# Designing a minibinder against NADPH-dependent F420 reductase

The binder covers a groove on the target lined by several loops and one helix. The surface is mixed: arginines and lysines at one edge, backbone exposed along the loops, and aromatic side chains on the helix and a neighbouring loop. The target is NADPH-dependent F420 reductase from Nocardia, an enzyme that passes hydride between NADPH and the cofactor F420. The binder is an 87-residue minibinder.

Target sequence: MATQRIAILGAGDIGATLGGKWAAAGHSVVFGVRNPESEKVAALRDRLGDQVKVTTMVESLVDSDVVLLAVTGQAVPDLADQFGASFNGRIVIDATNQRFKGAAETTGEWGEQVTLNSVGVLRKSAPEATLVRAFHHYSWEIFADPQFGDRRPDLFYCGPDDDAQRVVDELIEQIGVRPVRVGDVDQTEAVDHLLELWASLSIFQNRGRSNVAFAMLER

Starting binder sequence: RKRIELENFEDEDLVEELLELLSNHDDDEIQILVVREDSDDDDDDDDVEVAVGRYDPNGNFIKGVMAYMPLDELNLEVVEKLVEKVR

Predicted structure:
């Protein structure tokens, strides 16, 4: 299908894993980082080679069709404030990890606090962006090696049901998981709870971060 | 699984402090897993995932909580609050 120009904000495990696979599929992948000369960025370049470019966040957003947010959830409000206008007219995939109950990333208090409402923040700052909530309910190890015998996992996601859905579904397929749209981003809470289910089975019950995934059975 | 487990880093002082935090009289067991992950921020320390779970005397899972934070924000006060969430 058509190649995309993908800006990835966040060079941690999620961003590097997804970016590497999309570059291998032939997309133009640019990582937007704060300091392109850092030791972590040097490691990223060593890992991914000439397949990707690494620039500042500003430069990465100049010509992108798709933006992946692979940052900590704590960074989303600042990124939305700084780059919200740059997200308009683009597909913005929110893969941020902000679903942990009790995390106090934005309120300054621990305990009963819930994770950031990243979709709500992005919707306000970038009202003309096509928002997608995806890649947030499995560990990066699942995306790195998604083969479960002769089956592959489903990735449940929220996003539009228009032409942008075709692009999103192809990007998900290229990671090696099956896209399952559950609704528009209004359904984000439903897919965010899948992380809690996954953690209960994989982490708390000691099955391993690489060893648990989901598939929708359909008759 | 051990009562305290650190993945992708080592810190014997932290393990000892967490074990002291857990030294009280409960029938149920509290287990703490801390996983160090690459930071999104290219010029900061890595992030950690802190998973605190409560298990009955037979080892069955009862309740758990997870939090995600920069490594330099991890301290005993934070962990104590997470432990309270599963008691």
């Amino acid at each position: 299908m058509a190649t995309q120009r993908i800006a990835i904000l966040g060079a941690g495990d999620i961003g590097a894993t997804l970016g590497g696979k999309w570059a291998a599929a032939g997309h133009s992948v640019v990582f937007g980082v704060r300091n392109p000369e850092s030791e972590k960025v040097a490691a990223l370049r060593d890992r991914l080679g000439d397949q990707v470019k690494v620039t500042t966040m500003v430069e990465s957003l100049v010509d992108s069709d798709v933006v992946l947010l692979a940052v900590t959830g704590q960074a989303v409000p600042d990124l939305a404030d700084q780059f919200g206008a740059s997200f308009n007219g683009r597909i913005v995939i929110d893969a941020t990890n902000q679903r942990f109950k009790g995390a106090a990333e934005t309120t300054g208090e621990w305990g009963e606090q819930v994770t950031l409402n990243s979709v709500g923040v992005l919707r306000k700052s970038a009202p003309e962006a096509t928002l997608v909530r995806a890649f947030h309910h499995y560990s990066w190890e699942i995306f790195a090696d998604p083969q479960f015998g002769d089956r592959r996992p489903d990735l449940f996601y929220c996003g539009p049901d228009d032409d942008a859905q075709r692009v999103v579904d192809e990007l998900i397929e290229q990671i090696g998981v099956r896209p399952v749209r559950v609704g528009d981003v209004d359904q984000t809470e439903a897919v965010d709870h899948l992380l809690e289910l996954w953690a209960s089975l994989s982490i708390f019950q000691n099955r391993g971060r690489s060893n648990v995934a989901f598939a929708m059975l359909e008759r | 699984r051990k009562r305290i487990e650190l993945e992708n880093f080592e810190d014997e002082d932290l393990v000892e402090e967490l074990l002291e935090l857990l030294s009280n009289h409960d029938d149920d067991e509290i287990q703490i897993l801390v996983v160090r992950e690459d930071s999104d921020d290219d010029d900061d320390d890595d992030d950690v995932e802190v998973a605190v779970g409560r298990y009955d005397p037979n080892g069955n899972f009862i309740k758990g909580v997870m939090a995600y934070m920069p490594l330099d924000e991890l301290n005993l006060e934070v962990v104590e609050k997470l432990v309270e969430k599963v008691r």

On the target, the basic edge includes R34, K40 and K101, the greasy patches centre on F204, F100 and W110, and N206 and R209 lie beyond F204. The binder meets the basic edge with an acidic loop, residues 38 to 46, and the aromatics with strands 3 and 4 and helix 2. Structures and outcomes alike are computed by a prediction model, and no experiment has confirmed any of them.

Each trial changes the incumbent, the best design so far, which is at first the starting binder.

## 1. D47F

With D47F in place, the binder appears to match the incumbent, which stays. Position 47 opens strand 3, just after the acidic loop. The binder's aspartate has only a loose contact with target T72, and the phenylalanine that replaces it settles against nothing on the target. Little is lost and little gained, which fits the flat prediction.

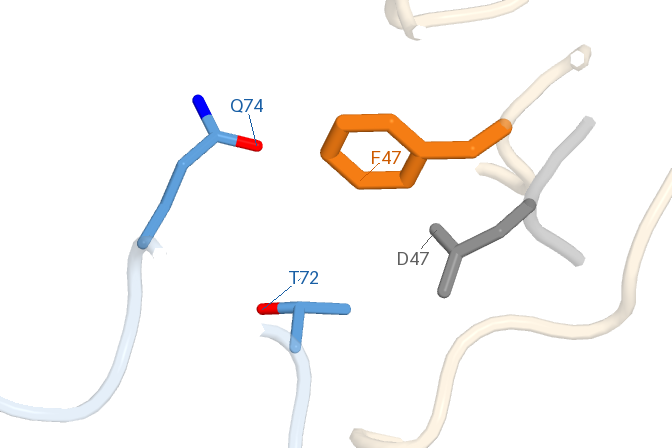
Close-up of D47F near target residues T72 and Q74, with the old side chain in gray, the new one in orange and the target in blue. Dashes in these pictures mark polar contacts in a single prediction; the discussion ignores those that don't recur across predictions.

## 2. E49W

E49W renders the binder, as modelled, no more or less sticky toward the target, so the incumbent stays. Residue 49 is on strand 3, where the glutamate only grazes target N97. The tryptophan is much larger and lies against target I203 and R209. Meanwhile, binder R1 loses its hydrogen bond to the backbone of I203, and D38 loses its contact with D13. The new contact may simply be offset by those losses.

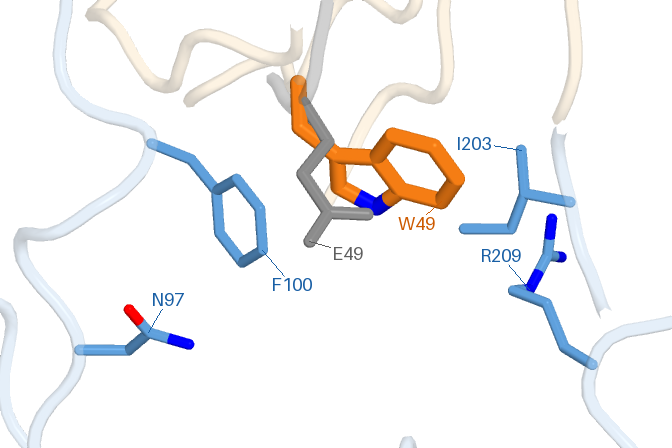
Close-up of E49W with target residues N97, F100, I203 and R209.

## 3. K85R

On this prediction, K85R would make binding no different, and the incumbent is kept. K85, on helix 2, forms a salt bridge with target E112. Arginine keeps the positive charge, rests against E112 and hydrogen-bonds to the backbone of G111. Swapping one basic side chain for another probably preserves most of what this spot offers.

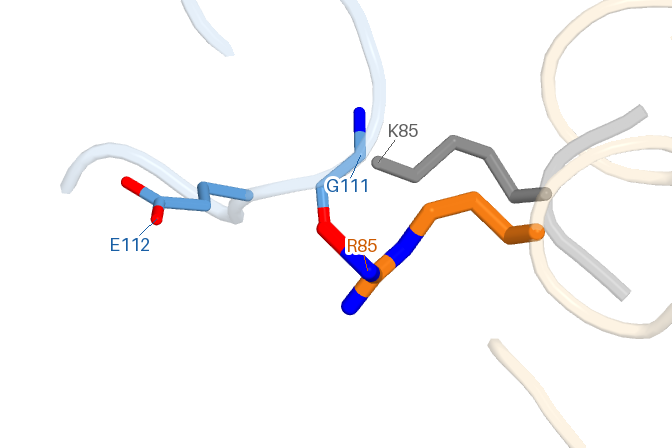
Close-up of K85R with target residues G111 and E112.

## 4. D46E

Upon D46E, the complex with the target is predicted to form as readily as before, and the incumbent carries on. D46 sits at the end of the acidic loop and pairs with target K40. Glutamate has the same charge on a longer side chain, yet it holds no lasting contact in the model. Binder M69 does pick up a contact with target F100. The contacts don't clearly explain why losing the salt bridge costs nothing.

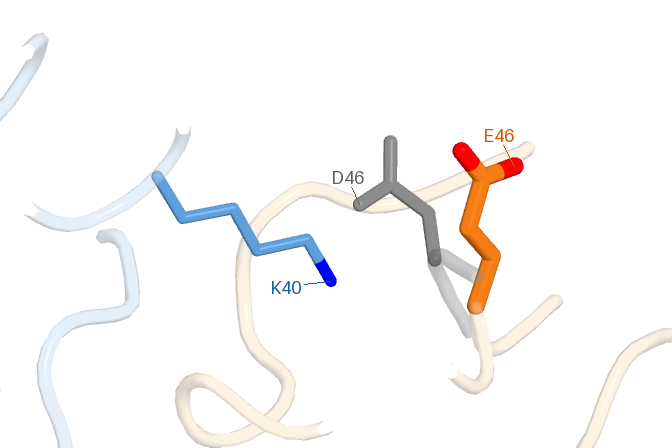
Close-up of D46E with target residue K40.

## 5. R1K/V78A/K81A

So here's the deal with the R1K/V78A/K81A variant: it is predicted to bind the target about the same, and the incumbent stays. At the binder's first residue, lysine keeps the arginine's hydrogen bond to target N206 but not the one to the backbone of I203. On helix 2, alanine at 78 still touches target W110, and alanine at 81 now rests against it too. Small side chains seem to be enough beside this tryptophan, though the three changes are only tested together.

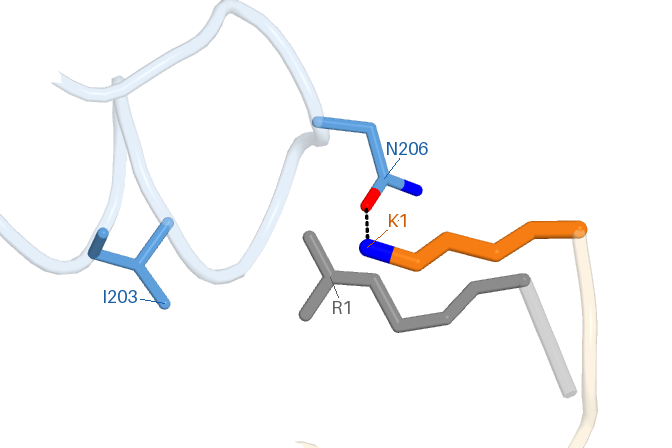
Close-up of R1K with target residues I203 and N206.

## 6. K2P/E7F/F61L

With K2P/E7F/F61L in place, the binder is predicted to underperform the incumbent by a wide margin, and the incumbent stays. Position 2 touches nothing on the target before or after. On strand 1, phenylalanine at 7 gains a contact with target R209 that the glutamate hardly had. In the loop before strand 4, F61 covers target F204 and Q205, while leucine reaches only F204. The smaller, non-aromatic side chain at 61 may contribute to the drop, but nothing here isolates it.

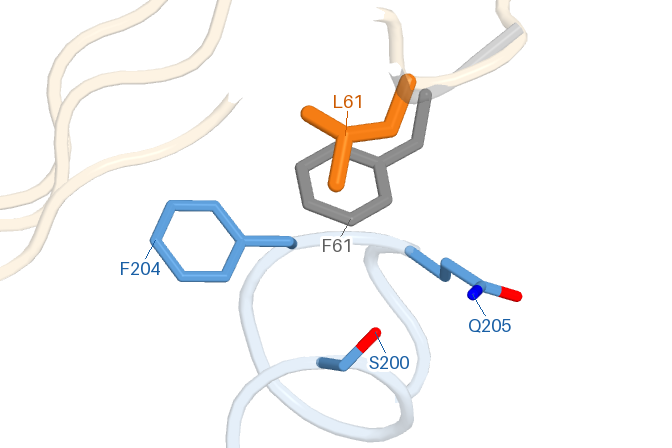
Close-up of F61L with target residues S200, F204 and Q205.

## 7. R1D/E7K/F61M

With R1D/E7K/F61M in place, the binder appears to fall far behind the incumbent, which is retained. Aspartate at 1 loses both hydrogen bonds that the arginine makes, to N206 and to the backbone of I203. Lysine at 7 has no lasting contact near target R209, and methionine at 61 keeps F204 but not Q205. The whole binder also shifts on the target, and new contacts, such as Q31 with N206, don't compensate. Placing a positive charge near R209 may be unhelpful, but the three changes can't be separated.

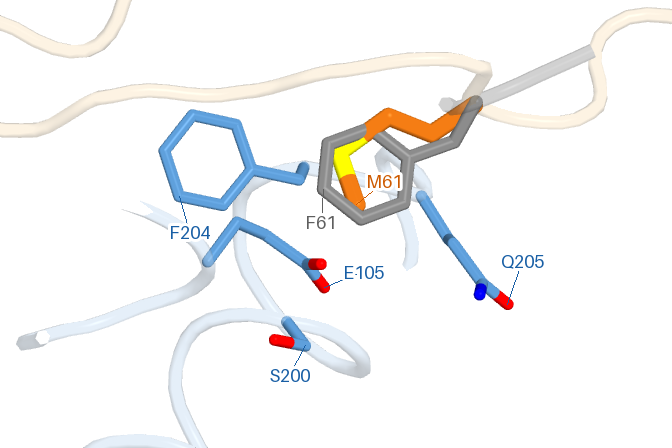
Close-up of F61M with target residues E105, S200, F204 and Q205.

## 8. D40E

D40E renders the binder, by the model's estimate, no more or less sticky toward the target, and the incumbent is unchanged. D40 is in the acidic loop, resting on target V71 and hydrogen-bonding to the backbone of T72. Glutamate keeps both interactions and adds contact with T72 itself. With the charge and the main contacts preserved, an even result is unsurprising.

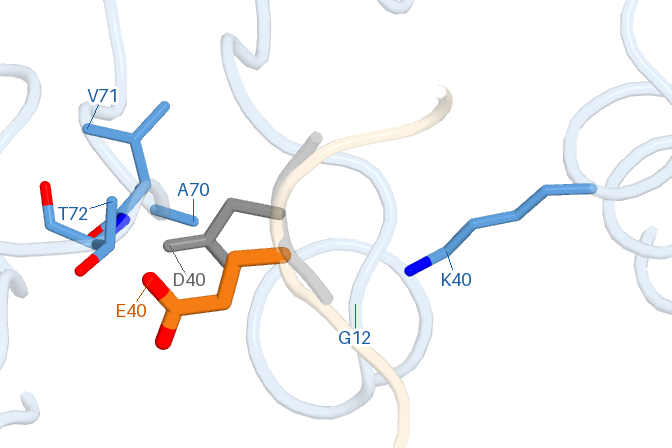
Close-up of D40E with target residues G12, K40, A70, V71 and T72.

## 9. Y55I

On this prediction, Y55I would make binding much weaker, and the incumbent stays. Y55 is on strand 3, where it lies against target F204 and hydrogen-bonds to that residue's backbone. The model can't place the isoleucine reliably, so its own contacts are unknown. Isoleucine has neither an aromatic ring nor a hydroxyl group, which probably matters here. Because this is the only change, the predicted loss belongs to position 55.

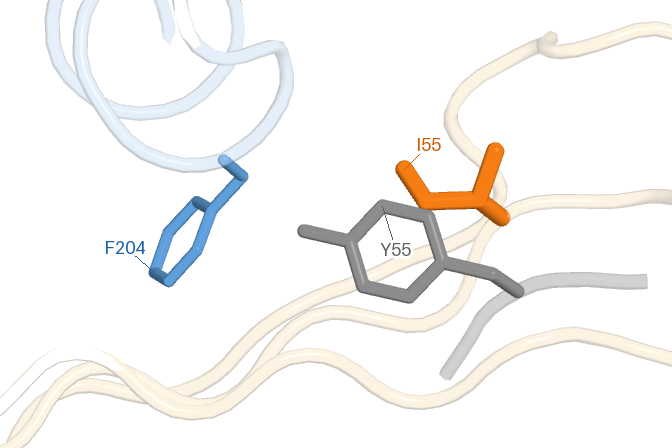
Close-up of Y55I with target residue F204.

## 10. D42T

Upon D42T, the complex with the target is expected to form as readily as before, and the incumbent stays. D42, in the acidic loop, hydrogen-bonds to the backbone of target R34 and N35 and touches V41. Threonine gives up those hydrogen bonds and instead lies against K40 and V41. The smaller, uncharged side chain appears to be tolerated, perhaps because neighbouring acids still face this basic edge.

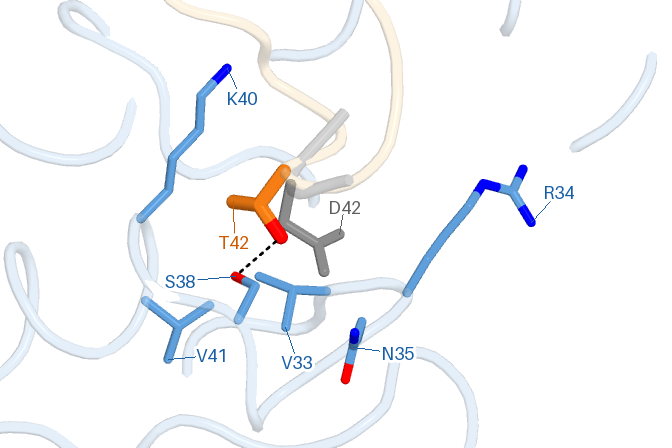
Close-up of D42T with target residues V33, R34, N35, S38, K40 and V41.

## 11. R1E/D42N/M66T

So here's the deal with the R1E/D42N/M66T variant: it is predicted to bind the target much worse, and the incumbent stays. Glutamate at 1 loses the arginine's contacts with N206 and I203. Asparagine at 42 makes only passing contact with R34 and K40, while threonine at 66, on strand 4, still touches F204. Elsewhere D38 gains a salt bridge with K40, but D41 loses its own with R34. Reversing the charge at position 1 may hurt, though the trial doesn't single it out.

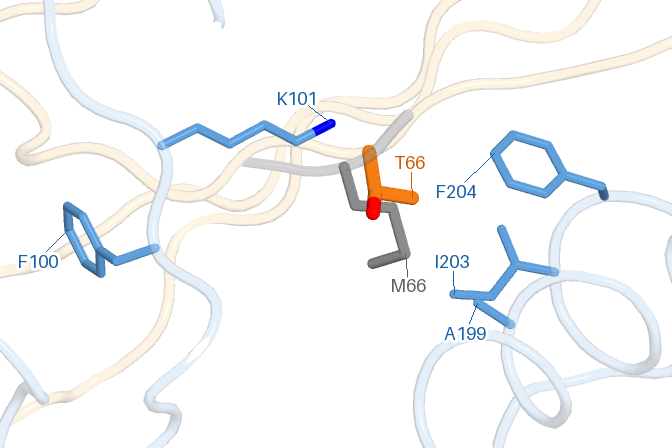
Close-up of M66T with target residues F100, K101, A199, I203 and F204.

## 12. E7D

With E7D in place, the binder is predicted to match the incumbent, which remains. On strand 1, the glutamate is only just within reach of target R209. Aspartate, shorter but equally charged, has no lasting contact. Since so little contact existed to begin with, its loss plausibly matters little.

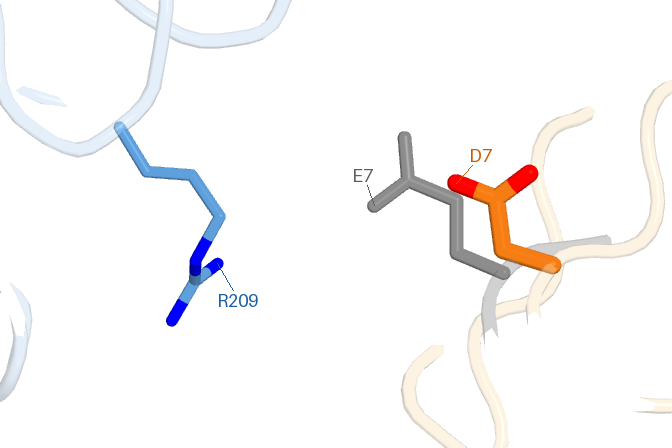
Close-up of E7D with target residue R209.

## 13. D42L/G53L/Y68H

With D42L/G53L/Y68H in place, the binder appears to underperform the incumbent by a large margin, and the incumbent stays. D42 loses its place against R34 and N35, G53 on strand 3 lies near F204, and Y68 on strand 4 touches F100. None of the three new side chains can be placed with confidence, so the contacts offer no firm explanation. A greasy leucine in place of an acid beside R34 is one plausible problem among several.

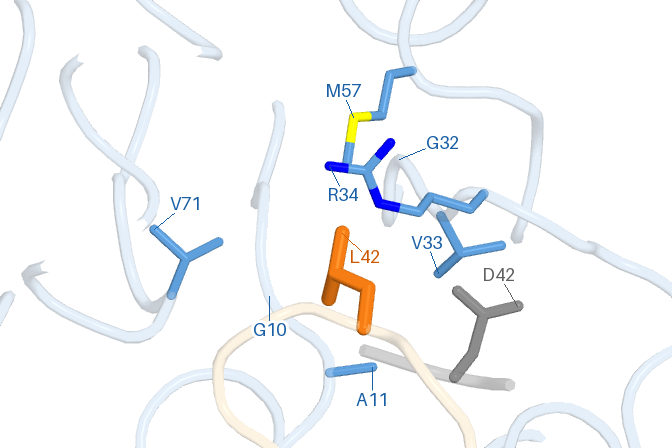
Close-up of D42L with target residues G10, A11, G32, V33, R34, M57 and V71.

## 14. Y68E

Y68E renders the binder, as modelled, stickier toward the target, and it becomes the new incumbent. On strand 4, the tyrosine lies against target F100. Glutamate gives up that contact for light touches on N97, F100, K101 and W110, and binder R1 loses its hydrogen bond to the backbone of I203. Placing a negative charge near K101 is the likeliest benefit, though the contacts are thin.

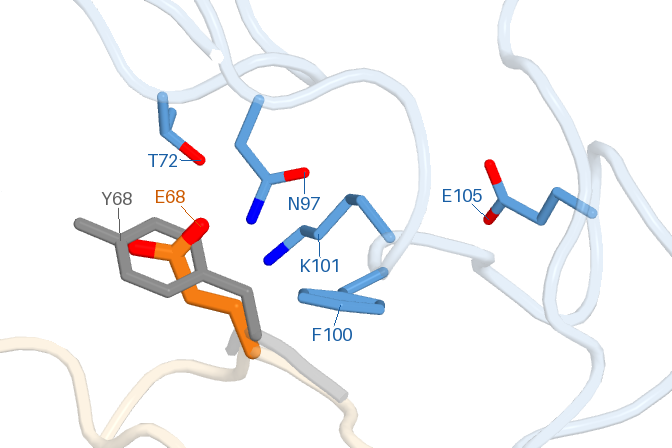
Close-up of Y68E with target residues T72, N97, F100, K101 and E105.

## 15. V35Y/S39N/D40S

On this prediction, V35Y/S39N/D40S would make binding stronger, and with E68 retained it becomes the incumbent. Valine at 35, on strand 2, touches nothing on the target, whereas tyrosine hydrogen-bonds to W140 and E141 and lies against R209. In the loop, N39 makes only light contacts, and S40 hydrogen-bonds to K40 through its backbone. D38 gains a salt bridge with K40, while D42 loses its hydrogen bonds to R34 and N35. The tyrosine's new polar contacts may help, but the three changes arrive together.

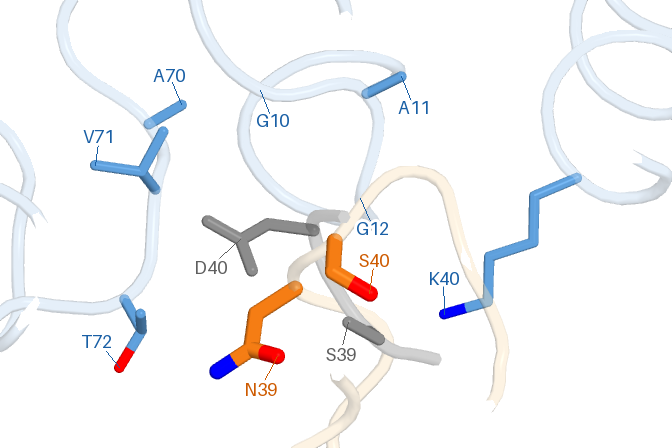
Close-up of D40S and S39N with target residues G10, A11, G12, K40, A70, V71 and T72.

## 16. Y35F/S40N/F61L

Upon Y35F/S40N/F61L, the complex with the target is predicted to form far less readily, and the incumbent stays. Phenylalanine at 35 lacks tyrosine's hydroxyl group and loses the hydrogen bonds to W140 and E141, though it still covers R209 and adds I203. N40 keeps the backbone hydrogen bond to K40. Leucine at 61 again touches F204 but not Q205. Losses at 35 and 61 both fit the drop, and their shares are unknown.

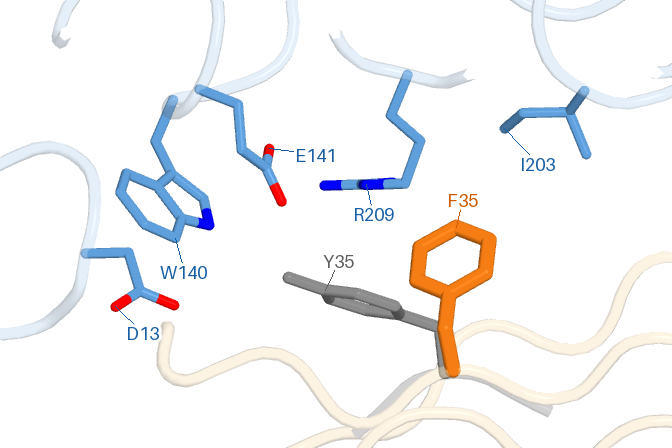
Close-up of Y35F with target residues D13, W140, E141, I203 and R209.

## The final design

The best design is the one from trial 15, carrying V35Y, S39N, D40S and Y68E. It is predicted to bind far better than the starting binder.

Final binder sequence: RKRIELENFEDEDLVEELLELLSNHDDDEIQILVYREDNSDDDDDDDVEVAVGRYDPNGNFIKGVMAEMPLDELNLEVVEKLVEKVR

In its modelled interface, E68 forms a salt bridge with K101 and D47 reaches both T72 and K101. D41 now hydrogen-bonds to the backbone of R34 and N35.

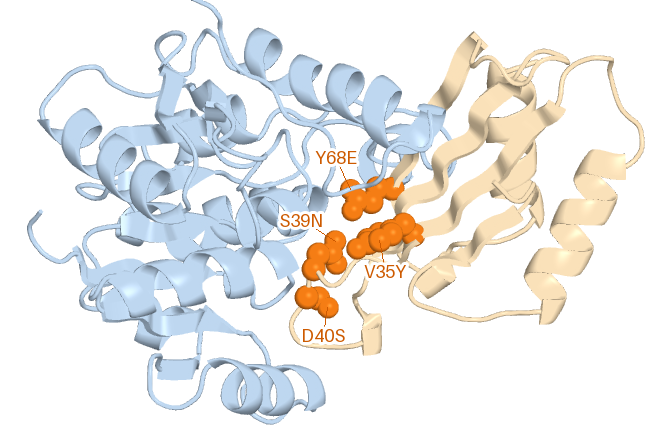
The whole final complex, with the target in pale blue, the binder in pale orange and the side chains that differ from the start as orange spheres.

## What this target wants from a binder

The predictions favor an aromatic side chain that can also hydrogen-bond at binder position 55, against target F204. This is the clearest requirement, because Y55I fails alone. They also lean toward keeping phenylalanine at 61: leucine and methionine appear only in losing combinations, never by themselves.

Facing K101, glutamate at 68 is favored, and this rests on a single change. Tyrosine at 35 looks useful for reaching W140 and E141, but it is only ever tested alongside other changes. At position 1, a basic residue is the safer choice near N206, since lysine is tolerated in company while both acidic versions sit in losing sets.

The acidic loop suits the basic edge around R34 and K40, yet its individual positions are forgiving. D42T and D46E change little, and position 40 accepts glutamate and, in a winning set, serine. Helix 2 is similarly relaxed beside W110 and E112.

What to avoid, with less certainty, is a greasy side chain at 42 or a positive one at 7. More contact is not enough by itself: E49W gains a broad surface without a predicted benefit, and Y68E improves the prediction while giving one up.